Designing a minibinder against a rhodanese domain from Phaeodactylum tricornutum

A methionine sits on a helix of this target, its greasy side chain surrounded by a mix of charged and nonpolar neighbours. The target is a rhodanese domain-containing protein from Phaeodactylum tricornutum, and the binder is a helical miniprotein of 67 residues. All structures and binding outcomes here are computational estimates, and none has been measured.

The target sequence: MQSLLADLDTNGRGKTRTVALDVRSPAEVSQTGPLSPSVITFPLNLIQEGAFAMPEKEFQKKYGIAKPLPDERLVFSCKSGMRAGMAADIAAKAGYKNVVVYPGGSAEWF

The starting binder: DHLSESDRILREFIYNILYIIWKAYRNGKISKKTAKSIFRIFMEIAREAGDKELLEEIEDAYKDILA

In silico complex, binder last:
């Protein structure tokens, strides 16, 4: 995970084809700070409510980032890995082909 | 961290169970009420075991997905 984040921070989403999403609540992320500058806070409740079913333009307008493409690598993190696994399950069912769960989450990073 | 091997195995077992229960709820196989009850049981198990970290993880997931 740390080498993946270093590559993402250095080369960016376009070159790495990777989107890293922290599914903890905004309050949790506020307490610890983000895991790296490239990790996007994207709470699990938004994913459970259907964020990945949303059209790309609506997604961009609502969340301020380009919607992850089906062939991009989605990396989910949380505190322990449990919520990240839930997010990964939803993403896979929404058609994302390359989904990774980081099992250690934020507890391993701080 | 002085967490024993058996305690670590128990935590992973509980996480896997709760993930399965959440999937059952999402798939309409059990009600939200049933899923909530099961999560609360495992919160109490964590509390009785004195595993504060496990308790907090279950509570955070409950708040995010069932509350």

That methionine is Met86. At the start, it is touched by Tyr19 and Trp22 from the binder's first helix and Ile65 from its third. Each trial edits the best design so far and is compared with it.

What happens to affinity with isoleucine in place of the binder's Trp22? Result: predicted affinity falls, and tryptophan stays. Trp22 lies against the target's Met86, Asp89 and Ile90 and hydrogen bonds to Gln48. The variant has no reliable docked structure, perhaps because isoleucine offers neither the broad ring nor its hydrogen bond donor.

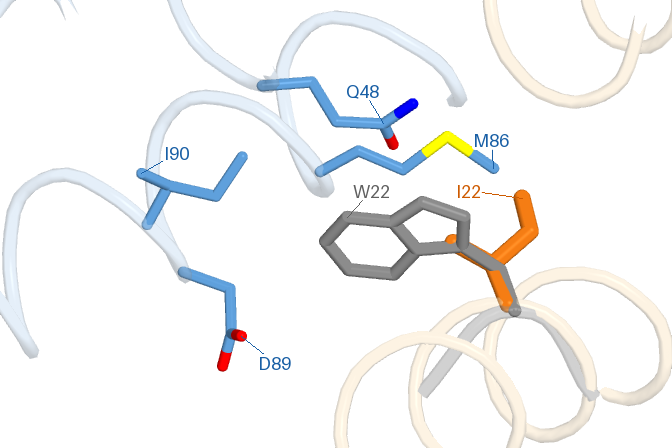
Isoleucine in place of Trp22, overlaid on the earlier pose near Gln48, Met86, Asp89 and Ile90, with the old side chain gray, the new one orange and target residues blue. Dashes in these pictures mark polar contacts in a single prediction; the discussion ignores those that don't recur across predictions.

Is binding lower or higher with phenylalanine in place of Tyr19? Result: higher, by prediction, and the edit is kept. The ring still meets the target's Met86 and Asp89 and now also rests on Gly85. Tyrosine's hydroxyl shows no hydrogen bond to the target, so dropping it may let the ring settle closer at little cost.

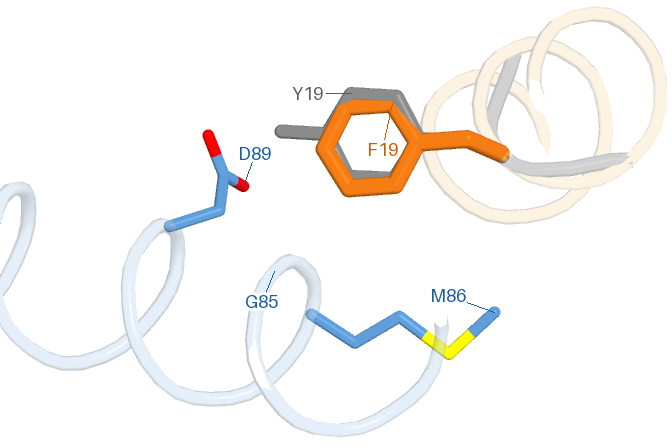
Phenylalanine in place of Tyr19, with the target's Gly85, Met86 and Asp89.

Should methionine in place of Arg26, further along the first helix, be carried forward? Result: yes, it is predicted to boost binding. Arginine hydrogen bonds to the backbone of the target's Gln48 and leans on Gln48 and Ile90, while methionine only touches Gln48. These contacts alone do not explain the gain.

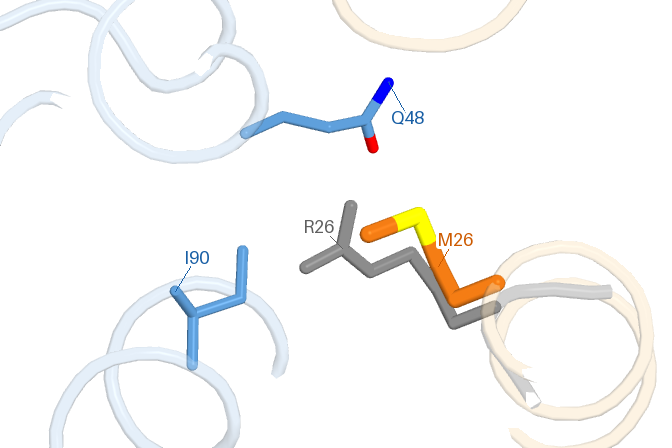
Methionine in place of Arg26, with the target's Gln48 and Ile90.

What would you expect from proline in place of Ala61, on the third helix? Result: much weaker predicted binding, so alanine stays. Alanine touches the target's Arg83. Proline also reaches Leu44, Met82 and Met86 and makes a backbone hydrogen bond to Gln48, but the binder shifts, and its Trp22 loses its own bond to Gln48. Proline probably distorts the helix, at a cost the new contacts cannot repay.

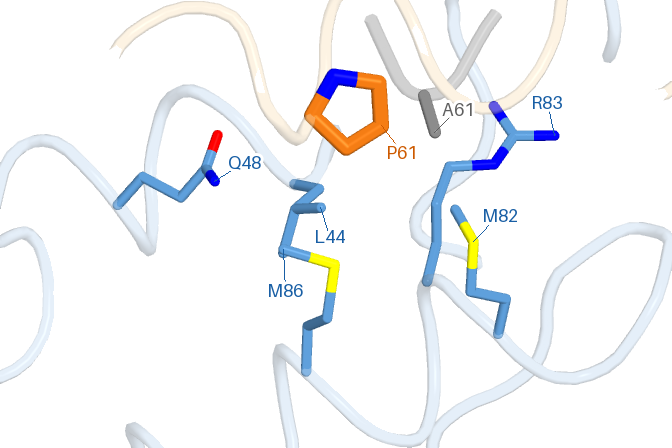
Proline in place of Ala61, with the target's Leu44, Gln48, Met82, Arg83 and Met86.

What happens to affinity with methionine in place of Ala61? Result: predicted affinity holds about steady, and the edit is not kept. Methionine retains the contact with the target's Arg83 and extends to Met82 and Met86. There seems to be room for a flexible nonpolar chain, but no clear reward for it.

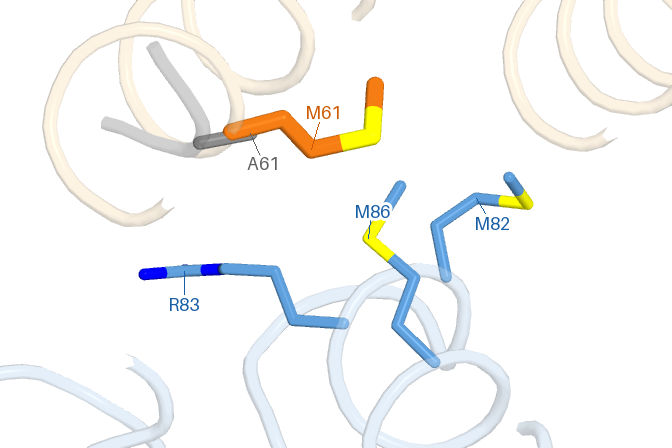
Methionine in place of Ala61, with the target's Met82, Arg83 and Met86.

Is binding lower or higher with arginine in place of Ala24? Result: neither, as the prediction is essentially the same, and alanine remains. Neither side chain at this first-helix position makes lasting contact with the target, so the new charge probably has nothing to act on.

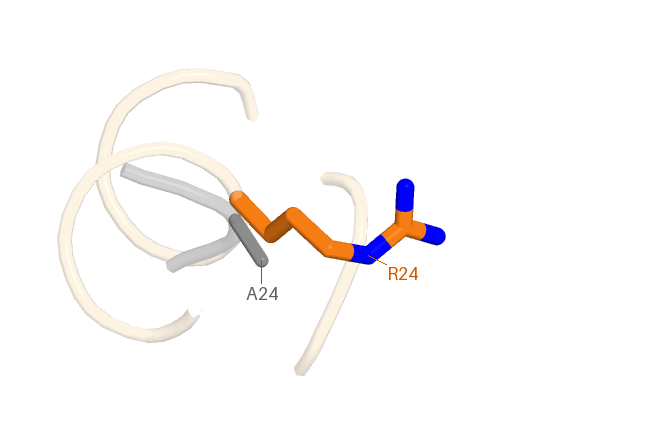
Arginine in place of Ala24, with no target residue close enough to draw.

Should glutamate in place of Ala61 go forward? Result: no, it is predicted to undermine binding badly. Pairing an acid with the target's Arg83 sounds attractive, but no dependable complex emerges. The nearby methionines may make this spot too greasy for a charge.

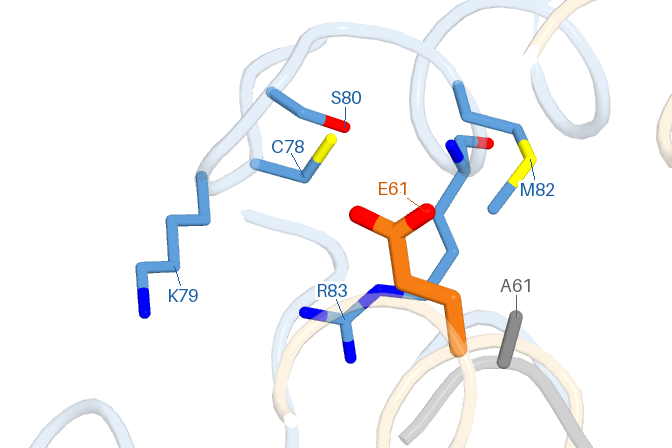
Glutamate in place of Ala61, overlaid on the earlier pose near the target's Lys79, Ser80, Met82 and Arg83.

What would you expect from tyrosine in place of Ile65? Result: a large drop in predicted binding, and isoleucine stays. Near the end of the third helix, Ile65 nestles against the target's Leu44, Gln48 and Met86, and its backbone hydrogen bonds to Gln48. The variant cannot be placed with confidence, suggesting that the ring fits this space poorly.

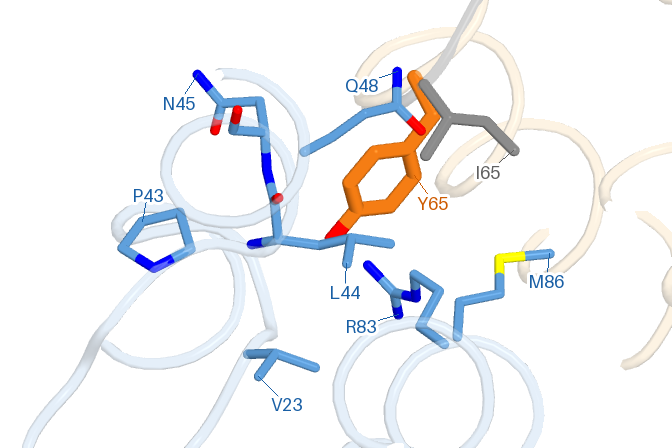
Tyrosine in place of Ile65, overlaid on the earlier pose near the target's Leu44, Asn45, Gln48, Arg83 and Met86.

What happens to affinity with glutamate in place of Asn27? Result: computed affinity is about unchanged, and the edit is left out. Asparagine only grazes the target's Lys93, while glutamate forms a salt bridge with it. At the rim of the interface, water may compete well enough that the pair adds little.

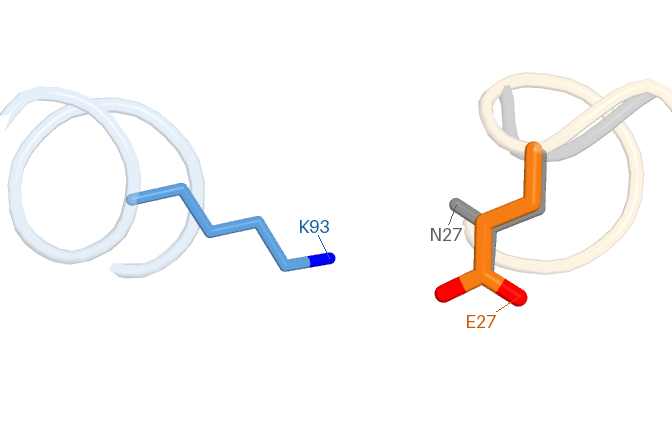
Glutamate in place of Asn27, with the target's Lys93.

Is binding lower or higher with alanine in place of Phe19? Result: far lower in the model, so phenylalanine stays. The ring covers the target's Gly85, Met86 and Asp89, while alanine holds on to none of them. Glycine has no side chain, so the binder probably has to supply the bulk here.

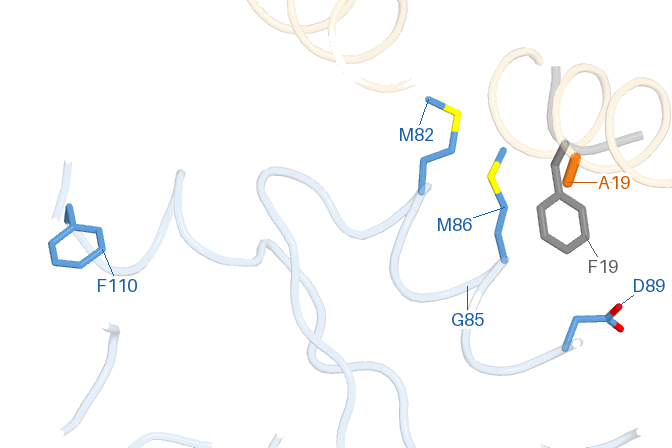
Alanine in place of Phe19, with the target's Met82, Gly85, Met86, Asp89 and Phe110.

Should threonine in place of Tyr15, together with asparagine in place of Ala61, be adopted? Result: no, the pair is predicted to weaken binding greatly. Beforehand, the binder's Tyr15 rests on the target's Ser80 and Met82, and Ala61 on Arg83. Afterwards, the docking is too uncertain to read. The lost ring, the new polar group or both could be responsible.

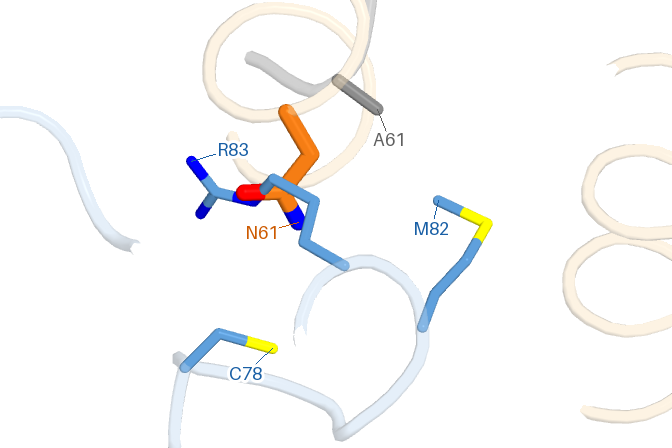
Asparagine in place of Ala61, overlaid on the earlier pose near the target's Cys78, Met82 and Arg83.

What would you expect from asparagine in place of Glu53? Result: probably nothing, as predicted binding is about the same, and glutamate remains. Neither residue at this third-helix position steadily engages the target. The binder's Asp60 picks up a contact with the target's Arg83, to no evident benefit.

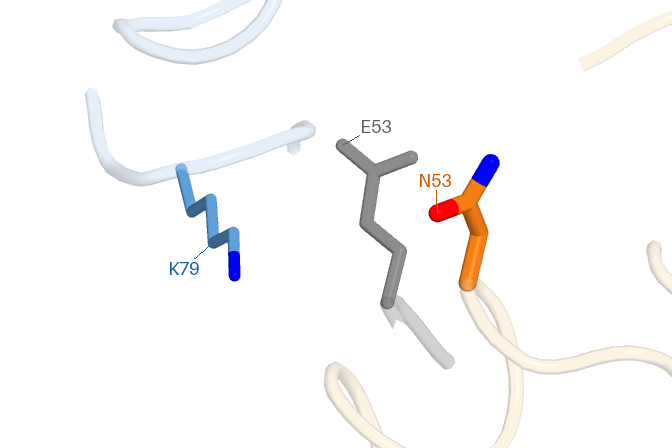
Asparagine in place of Glu53, with the target's Lys79.

What happens to affinity with arginine in place of Phe19? Result: predicted affinity falls, and the edit is dropped. Arginine touches the target's Gly85, hydrogen bonds to its backbone and forms a salt bridge with Asp89, but gives up Met86. Taken with the tyrosine and alanine results, this suggests that nonpolar cover matters more here than polar bonds.

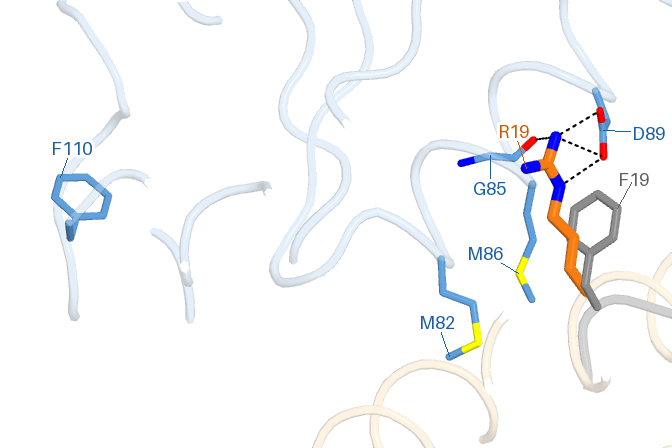
Arginine in place of Phe19, with the target's Met82, Gly85, Met86, Asp89 and Phe110.

Is binding lower or higher with glutamine in place of Ala61? Result: predicted to be far lower, so alanine stays. Where alanine sits against the target's Arg83, glutamine yields no trustworthy arrangement. It is uncharged and about as long as the tolerated methionine, so polarity looks a likelier problem than size or charge alone.

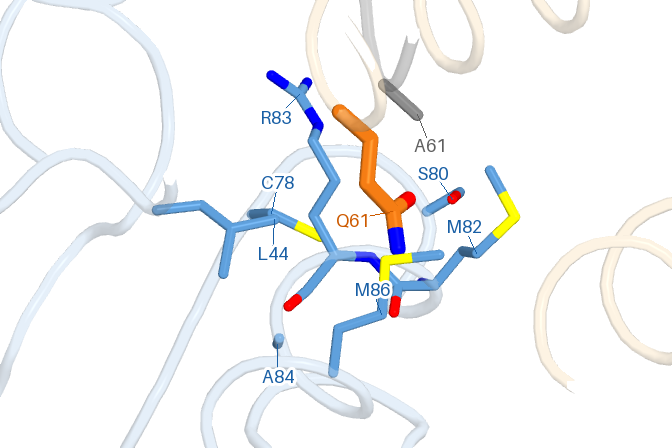
Glutamine in place of Ala61, overlaid on the earlier pose near the target's Leu44, Met82, Arg83 and Met86.

Should tryptophan in place of Ile65 go forward? Result: no, it is expected to undermine binding severely. As with tyrosine, the model finds no convincing fit. The space between the target's Leu44, Gln48 and Met86 appears to suit compact isoleucine better than a large ring.

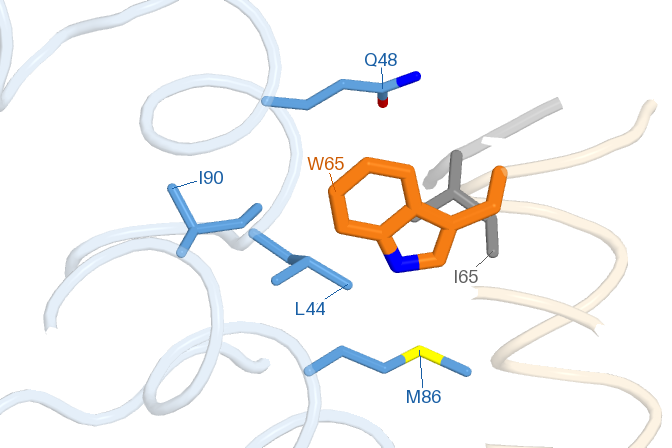
Tryptophan in place of Ile65, with the target's Leu44, Gln48, Met86 and Ile90.

What would you expect from arginine in place of Glu12, along with alanine in place of Asp64? Result: stronger predicted binding, and both edits are kept. Glu12 has no regular partner, while Arg12 forms a salt bridge with the target's Glu108. Ala64 gives up aspartate's salt bridge to Arg83 but no longer puts a negative charge near Glu28, and it touches Asn45 as well as Leu44. The binder's Tyr15 and Phe19 also reach the target's Trp109. Better charge matching may be at work, though neither edit can be credited alone.

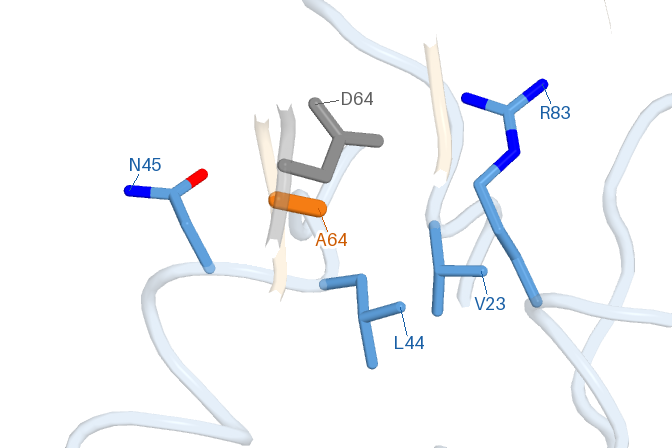
Alanine in place of Asp64, with the target's Val23, Leu44, Asn45 and Arg83.

What happens to affinity with histidine in place of Asp60? Result: predicted affinity rises, and the edit is kept. Aspartate sits close to the target's like-charged Glu28, whereas histidine lies against Glu28 and Arg83. Relief of repulsion plausibly outweighs the contacts lost elsewhere, including the salt bridge from the binder's Glu56 to the target's Lys79.

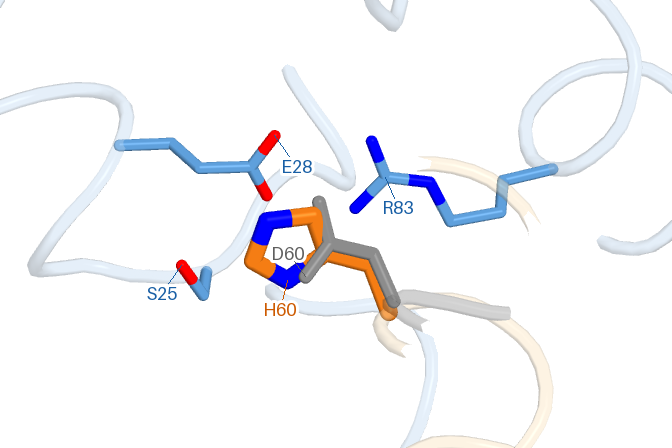
Histidine in place of Asp60, with the target's Ser25, Glu28 and Arg83.

This design is the best overall, with a confidently modelled interface and far better predicted binding than the start. It carries Arg12, Phe19, Met26, His60 and Ala64, although in its model the salt bridge to the target's Glu108 comes from Arg11 rather than Arg12.

The final binder: DHLSESDRILRRFIYNILFIIWKAYMNGKISKKTAKSIFRIFMEIAREAGDKELLEEIEHAYKAILA

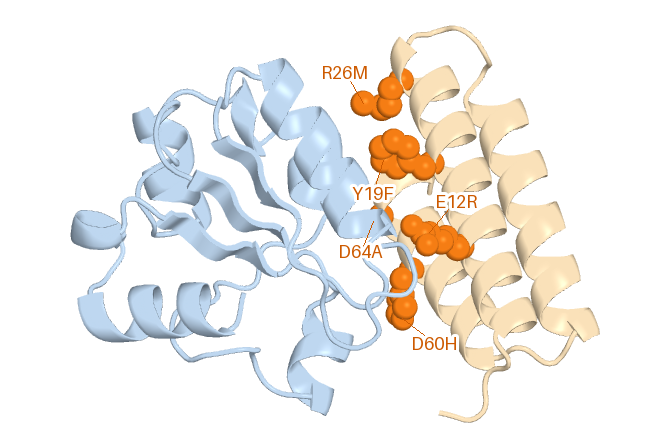
The final complex, with the target pale blue, the binder pale orange and side chains that differ from the start as orange spheres.

The predictions favor a binder that surrounds the target's Met86 with well-fitted nonpolar side chains: phenylalanine at binder position 19, tryptophan at 22, which also hydrogen bonds to Gln48, and isoleucine at 65. Position 61 suits alanine and tolerates methionine, while methionine outperforms arginine at 26. Around this core, the models favor giving up the acid at 60 and, less certainly, the one at 64, both near the target's Glu28, and perhaps offering positive charge toward Glu108. They disfavor losing the rings at 19 or 22, large aromatics at 65, and proline or polar side chains at 61. Edits at the peripheral positions 24, 27 and 53 make little predicted difference, even when one adds a salt bridge.